# Side-chain swaps in a minibinder for an HTH hxlR-type domain-containing protein

The starting design is a helical minibinder of 66 residues that lays its third helix across the target, an HTH hxlR-type domain-containing protein, with its first and fourth helices adding support. All structures and binding outcomes described here come from computation, and none has been measured in a laboratory.

Target sequence: MRETCVPTGVELKDTGFGYTLSLIGGKYKMIILYWLAEKKVMRHNELKRSIGTISFKTLSLMLKELEADDLIIRKEFPQVPPKVEYSLTERGLSLIPLLNMICDWGEKNSLQPQEGVKKQA

Starting design: SLEEKYKEAKEAYKAFERGDKEAEEKLRRMSREHPEPMEDFIADVFYKTGDTAALDRLFDIFEELQ

Structure prediction before any mutation:
């Protein structure tokens, strides 16, 4: 059993929990990663349509932050106009089991009926 | 062609950054008529320059036109 992920006298950002939160916390980063795991490769407008509730500007910002944290790959093809695709890094892929556990907890503990929720591999 | 539209957006954006009203109207027209190339263009500019005042205005224009 782990002693604690939030030891007394340590700033949150310096804990393992706080570090992970800094990478994938907030409203959209986890769902972006989950869609990329589901579809493997996606373009900006495909992600926007799949999430549905995110603004174009917010998605652009989230993708830039995820790339800076080495969780996604931005691949630009050398053509005009440029084609740009996003996919997960190995580091981004390593988070998917965690996201599946989050989904599992939500399904077991939801106070509302769940429909059609499926785990990512 | 898509290449010509992309280059056209690029030139209009340069003038738009300087406050050119004809360039703004051109970007509005392109956003209505060629939304997917414009999405690609706007995303590319954001990636390369980060968020600027001019780009914020273009984001607003593009999203207003749906």

On binder helix 3, Glu39, Ile42 and Ala43 gather around target Phe56, while Phe46 rests on target Ser60, Leu61 and Lys64. Binder Asp40 and Asp44 form salt bridges with target Arg43 and Arg74, respectively, and binder Tyr47 hydrogen-bonds to target Glu67. Helix 1 covers the target loop of Val80, Pro81 and Pro82, and helix 4 meets target Phe56 and Lys57.

Each variant is compared with the parent, the best design up to that point. Swaps always refer to binder residues.

## Variant 1

Leu2→Asp + His34→Asn + Asp44→Asn ranks about the same as the parent, which is kept. Position 2 still touches target Pro81, and position 34 has no stable contact in either form. Asn44 trades the salt bridge with target Arg74 for a hydrogen bond and removes a negative charge near target Glu76, effects that may cancel.

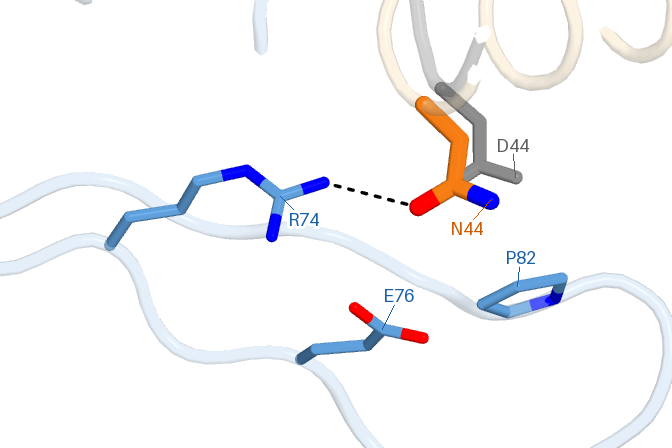
Asp44→Asn beside target Arg74, Glu76 and Pro82, with the old side chain in gray, the new one in orange and target residues in blue. Only one of the repeated predictions is pictured each time, with dashes for its possible hydrogen bonds; the discussion ignores those that don't recur across predictions.

## Variant 2

Glu3→Ser + Ile42→Val + Asp44→Pro is predicted to bind worse. In the parent, these positions contact target Val80, Phe56 and Arg74, respectively, but the variant cannot be placed reliably on the target. Proline may disrupt helix 3, although its effect is not separated from those of the other swaps.

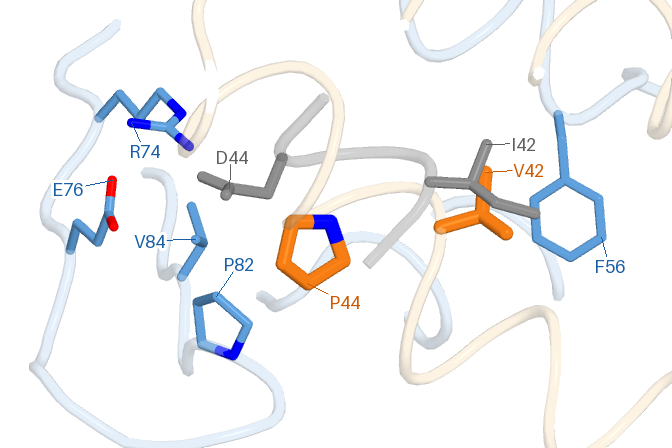
Asp44→Pro and Ile42→Val with target Phe56, Arg74, Glu76 and Pro82.

## Variant 3

Phe46→Asp is predicted to be damaging. The parent's ring lies against target Ser60, Leu61 and Lys64, and without it no dependable binding arrangement emerges. A short, charged side chain is probably a poor match for the leucine and the hydrocarbon stem of the lysine.

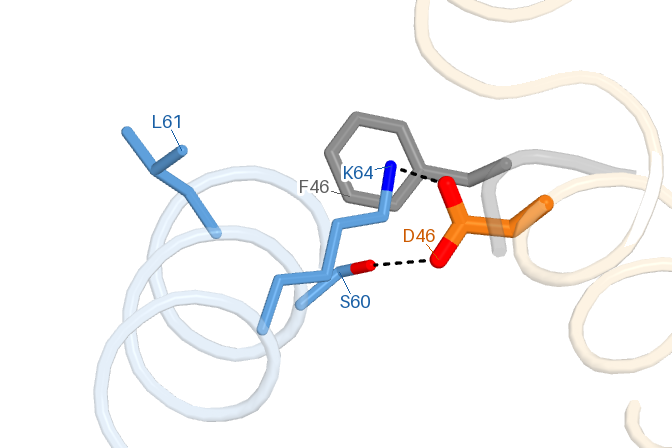
Phe46→Asp beside target Ser60, Leu61 and Lys64.

## Variant 4

Glu3→Asp + Glu36→Lys + Asp56→Glu is expected to give a weaker binder. In the parent, Glu3 touches target Val80, Glu36 grazes target Asn45, and Asp56 pairs with target Lys57. The variant's placement is uncertain, so its contacts cannot explain the loss.

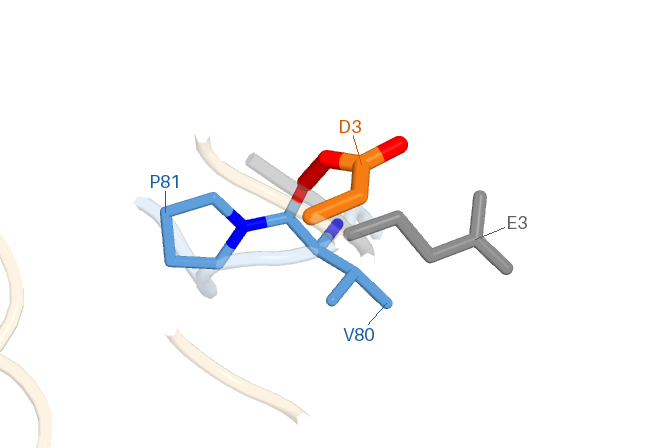
Glu3→Asp next to target Val80 and Pro81.

## Variant 5

Phe59→Leu is predicted to be tolerated, ranking level with the parent without replacing it. Leucine keeps the ring's contacts with target Phe56 and Lys57, which suggests that a nonpolar side chain can serve here without being aromatic.

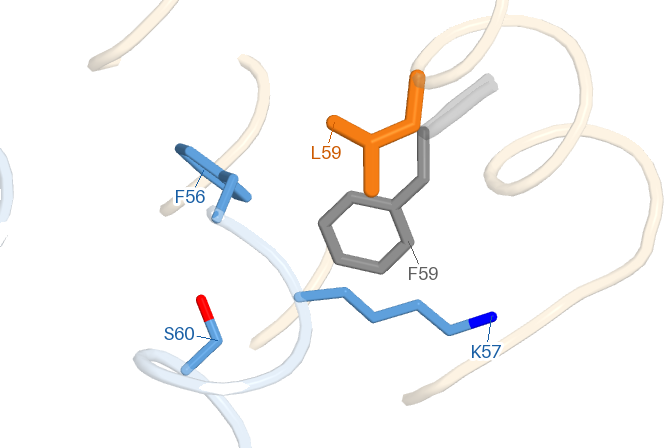
Phe59→Leu with target Phe56, Lys57 and Ser60.

## Variant 6

Leu2→Arg leaves the ranking essentially unchanged and is not carried forward. Arginine still leans on target Pro81, though it brings a positive charge close to target Arg43. Position 2 seems fairly indifferent to side-chain chemistry.

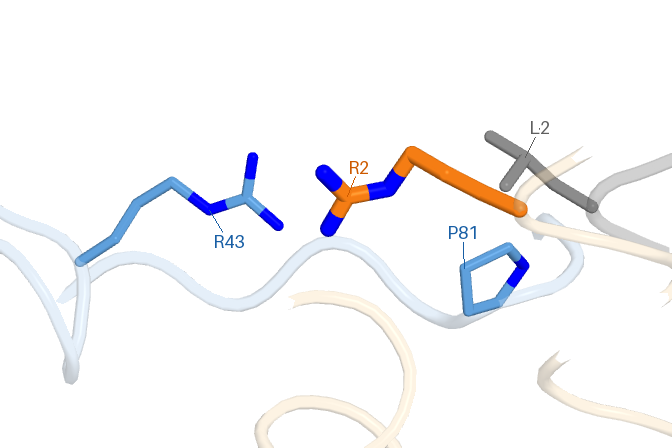
Leu2→Arg near target Arg43 and Pro81.

## Variant 7

Glu39→Ser + Phe46→Val + Glu63→Tyr ranks worse. The swaps alter residues that meet target Asn45 and Phe56, the patch around target Leu61, and the backbone of target Phe56, respectively. No convincing complex is predicted, and the loss cannot be assigned to any one swap.

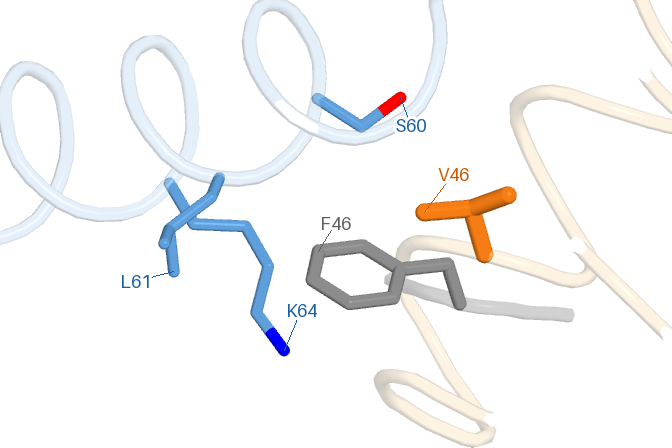
Phe46→Val with target Ser60, Leu61 and Lys64.

## Variant 8

Ala43→Leu is predicted to bind better, and this variant becomes the parent. Alanine touches only target Phe56, whereas leucine also reaches target His44. Binder Asp44 additionally gains contact with target Pro82. The larger nonpolar side chain probably fills space that alanine leaves empty.

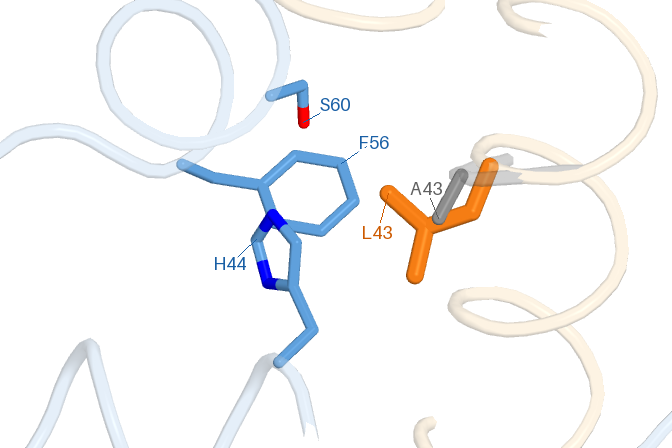
Ala43→Leu beside target His44, Phe56 and Ser60.

## Variant 9

Leu2→Asp + Glu39→Val + Asp40→Val is predicted to be advantageous, and all three swaps pass into the new parent. Asp2 sits more fully against target Pro81, and Val39 maintains contact with target Phe56. Val40 gives up the salt bridge to target Arg43 but touches target Pro82 as well as Pro81.

Elsewhere, binder Glu36 gains a hydrogen bond to target Asn45, while binder Ile42 and Leu43 lose their packing against target Phe56. These mixed changes single out no cause for the gain.

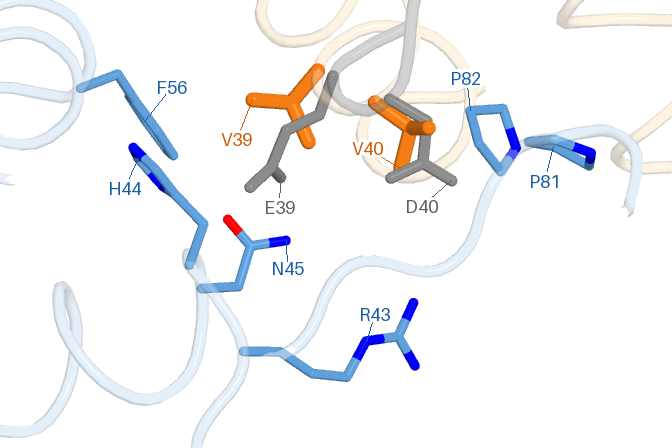
Asp40→Val and Glu39→Val with target Arg43, Asn45, Phe56, Pro81 and Pro82.

## Variant 10

Glu3→Asp + Val40→Ala + Tyr47→Ile ranks far worse. Asp3 still touches target Val80, but Ala40 no longer reaches target Pro82. Ile47 stays against target Arg74 without tyrosine's hydrogen bond to target Glu67, and binder Glu63 loses a hydrogen bond to the backbone of target Lys57. These losses may outweigh the packing regained around target Phe56.

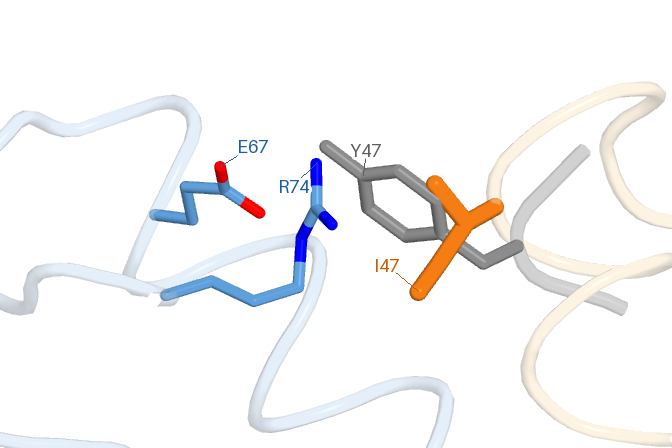
Tyr47→Ile beside target Glu67 and Arg74.

## Variant 11

Pro37→Phe + Val40→Asp + Asp51→Leu is expected to give a much stronger binder, which takes over as the parent. Phe37 reaches target Pro81, where proline made no lasting contact, and Asp40 restores the salt bridge with target Arg43. Leu51 exchanges a salt bridge to target Lys57 for packing against that lysine and target Leu61.

Binder Ile42 and Leu43 also return to target Phe56, while helix 1 loses some contact with the target's proline loop. Added nonpolar coverage and the restored charge pair plausibly both help, but no swap is tested alone.

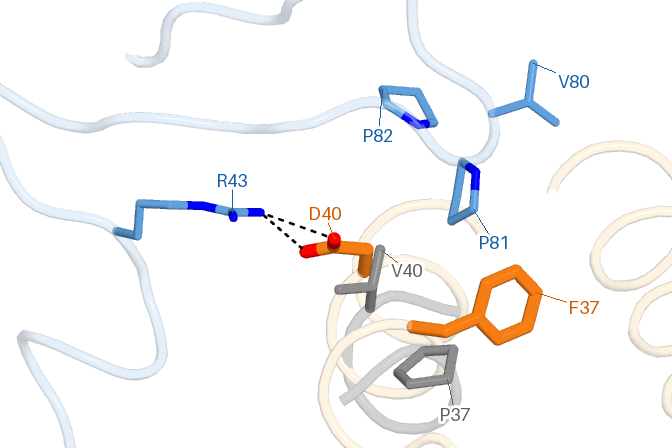
Val40→Asp and Pro37→Phe with target Arg43, Val80, Pro81 and Pro82.

## Variant 12

With Asp44→Thr + Tyr47→Ser + Leu51→Ile, the design is predicted to bind worse. Thr44 keeps contact with target Pro82 and removes the like charge near target Glu76. However, Ser47 only skims the surface where tyrosine lay against target Lys64 and Arg74, and Ile51 retains target Leu61 but loses Lys57. Reduced packing is a likely cause.

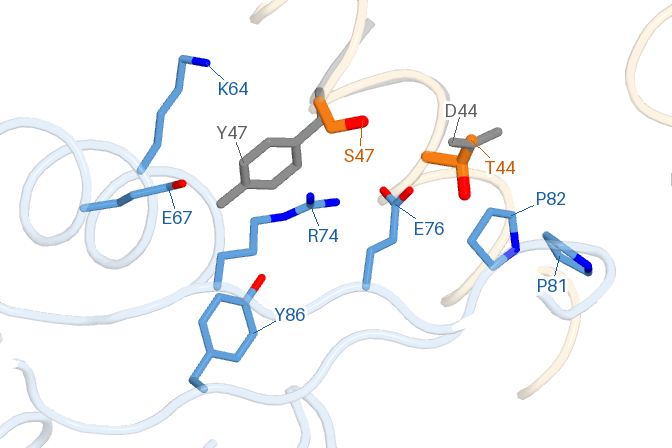
Tyr47→Ser and Asp44→Thr with target Lys64, Glu67, Arg74, Glu76 and Pro82.

## Variant 13

Asp40→Val + Tyr47→Trp + Gly50→Tyr is predicted to be severely damaging. Valine cannot keep the salt bridge to target Arg43, and the other swaps add bulk at positions near target Lys64. Since Val40 appeared in an earlier parent, crowding or strain in the binder loop is a reasonable suspicion, but there is no trustworthy model of the complex to confirm it.

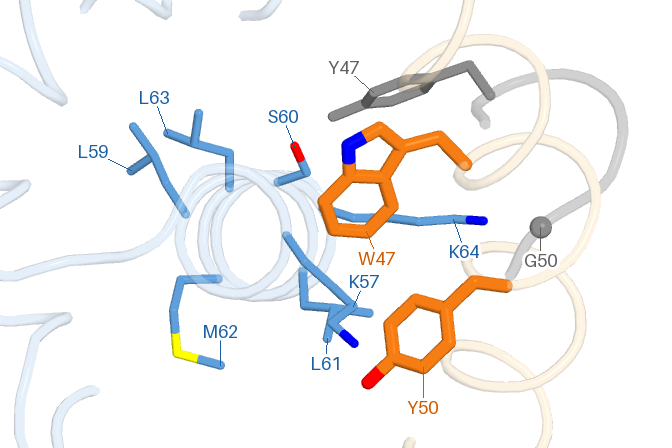
Tyr47→Trp and Gly50→Tyr, with the variant overlaid on the parent's pose, near target Lys57, Ser60, Leu61 and Lys64.

## Variant 14

Val39→Tyr + Asp44→Val + Phe59→Asp ranks much worse. Tyr39 adds a hydrogen bond to target His44, and Val44 lies against target Glu76 and Pro82. Asp59 hydrogen-bonds to the backbone of target Phe56 and Lys57 but loses the ring's packing against target Phe56 and Ser60.

The binder also shifts, and its Phe46 parts from target Leu61. The new hydrogen bonds apparently do not make up for the disturbed packing.

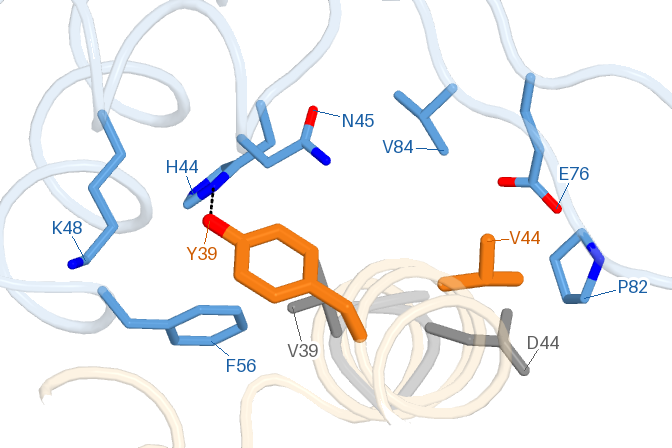
Val39→Tyr and Asp44→Val with target His44, Asn45, Phe56, Glu76 and Pro82.

## Variant 15

Val39→Glu + Leu43→Ser + Leu51→Glu is expected to produce a far weaker binder. Glu39 gains hydrogen bonds to target His44 and the backbone of target Asn45. Ser43, however, hardly reaches target His44 and Phe56, while Glu51 leaves target Leu61 and only brushes Lys57. Binder Asp60 also loses its salt bridge with that lysine. Removing both leucines probably costs more than the polar contacts return.

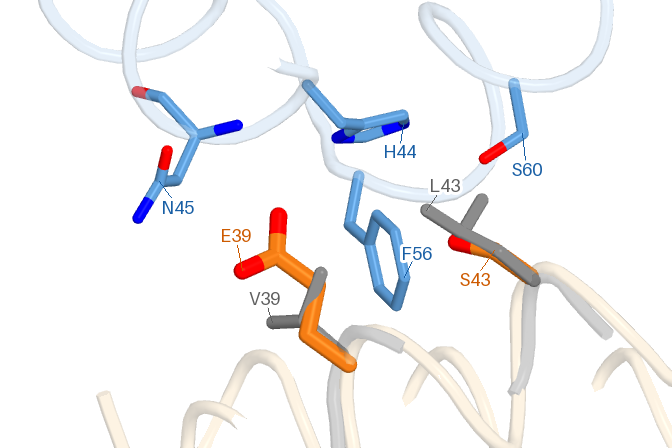
Val39→Glu and Leu43→Ser with target His44, Asn45, Phe56 and Ser60.

## Variant 16

Tyr6→Gln + Tyr47→Phe + Phe62→Asn is predicted to bind far worse. Gln6 still meets target Val80 and Pro81, and Asn62 still meets target Phe56. Phe47 keeps target Arg74 but loses Lys64, and binder Leu51 slips off target Lys57. These modest changes do not fully explain so large a drop, though the amides may cover nonpolar surface less well than the rings they replace.

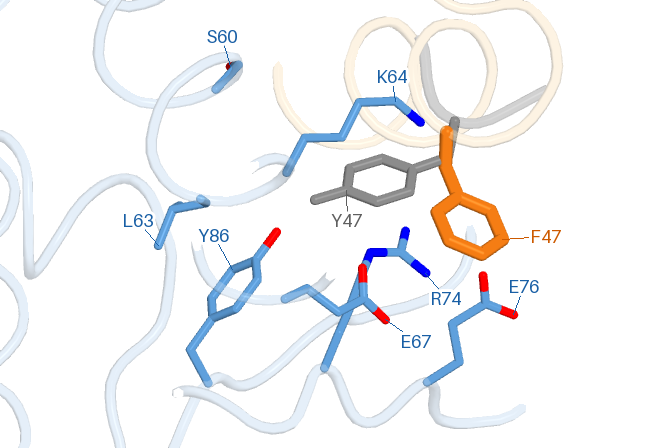
Tyr47→Phe among target Lys64, Glu67, Arg74 and Tyr86.

## Variant 17

Leu43→Ser + Asp44→Leu + Phe46→Glu ranks far worse than the parent. Ser43 loses hold of target His44 and Phe56, while Leu44 rests against target Glu76 and Pro82. Glu46 forms a salt bridge with target Lys64 in place of the ring's broad packing. Binder Ile42 and Leu51 also lose target Phe56 and Leu61, respectively, suggesting that the nonpolar center of the interface has loosened.

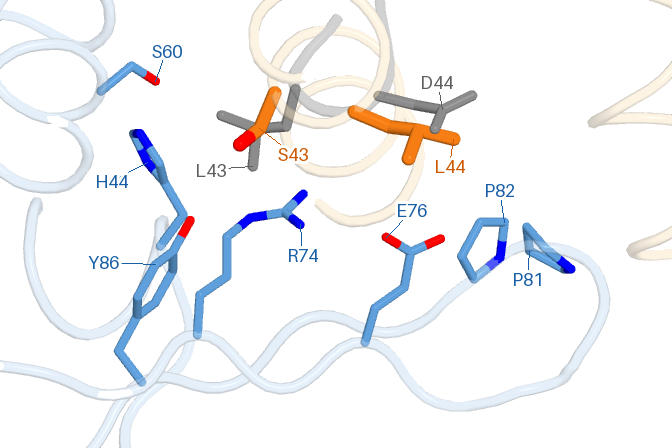
Asp44→Leu and Leu43→Ser with target His44, Arg74, Glu76, Pro82 and Tyr86.

## Variant 18

Phe46→Gln alone is predicted to be highly damaging. Glutamine makes only glancing contact with target Ser60, Leu61 and Lys64, all of which the ring covered. Because glutamine is neutral, the result suggests that lost packing is costly here even when no charge is introduced.

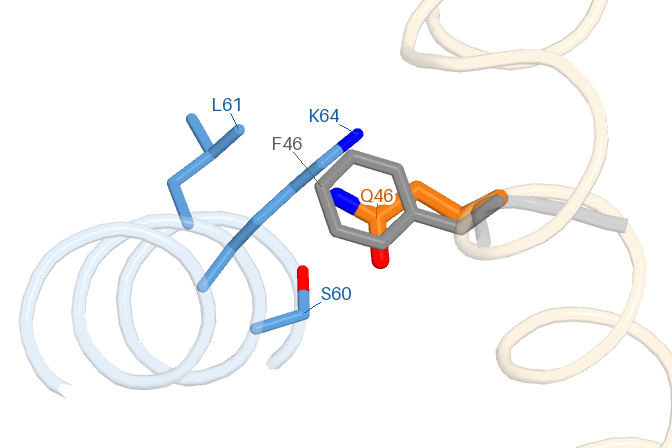
Phe46→Gln beside target Ser60, Leu61 and Lys64.

## Variant 19

With Phe46→Val, the design is expected to be a much weaker binder. Valine scarcely reaches target Ser60 and Lys64 and misses Leu61. Binder Val39, Phe59 and Asp60 also lose contacts with target Asn45, Ser60 and Lys57, respectively. Nonpolar character seems insufficient at this position without the ring's size and reach.

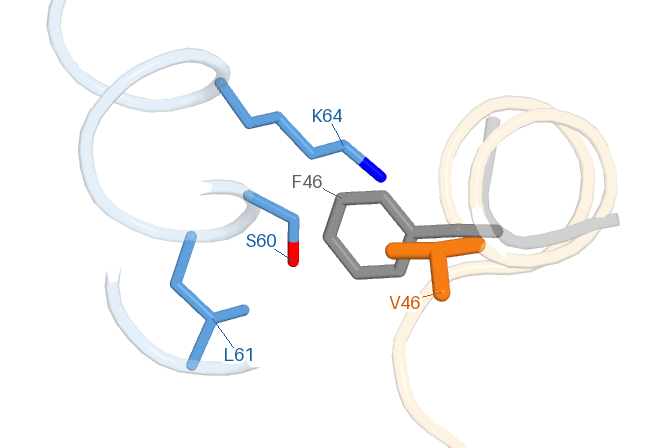
Phe46→Val next to target Ser60, Leu61 and Lys64.

## What this target wants from a binder

The best design overall is variant 11, which ranks far better than the start and differs from it by Leu2→Asp + Pro37→Phe + Glu39→Val + Ala43→Leu + Asp51→Leu.

Final design: SDEEKYKEAKEAYKAFERGDKEAEEKLRRMSREHPEFMVDFILDVFYKTGLTAALDRLFDIFEELQ

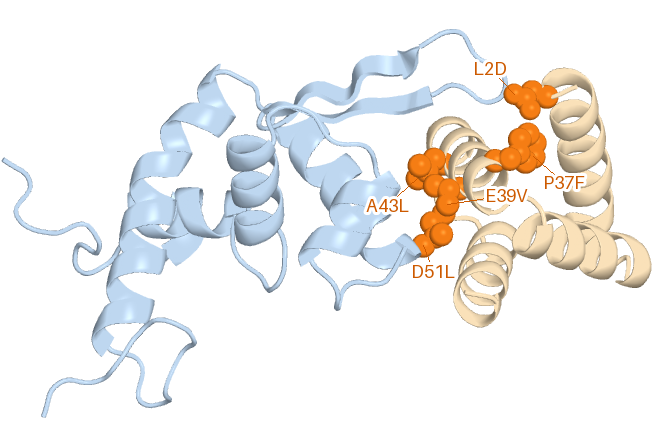
The whole final complex, with the target in pale blue, the binder in pale orange and the side chains that differ from the start as orange spheres.

The predictions favor a nonpolar face on binder helix 3. The clearest evidence, from single swaps, supports phenylalanine at position 46, against target Ser60, Leu61 and Lys64, and leucine over alanine at 43, against target His44 and Phe56. Binder Val39, Ile42, Phe59 and Phe62 complete the cluster around target Phe56, with leucine tolerated at 59 in the starting design.

Evidence from combined swaps is less direct. It favors Phe37 and Tyr6 against the target's proline loop, Leu51 against target Lys57 and Leu61, and Tyr47 beside target Lys64 and Arg74. Acidic side chains surround this center in the final model: binder Asp40 pairs with target Arg43, binder Asp56 and Asp60 with target Lys57, and binder Glu63 with target Lys48. Binder position 2 appears to accept varied chemistry.

The predictions argue against small or polar residues at binder positions 43 and 46 and, more tentatively, against replacing Tyr47, placing proline in the middle of helix 3 or adding bulk at Gly50. They favor preserving the central packing, even where giving it up would add a hydrogen bond or salt bridge.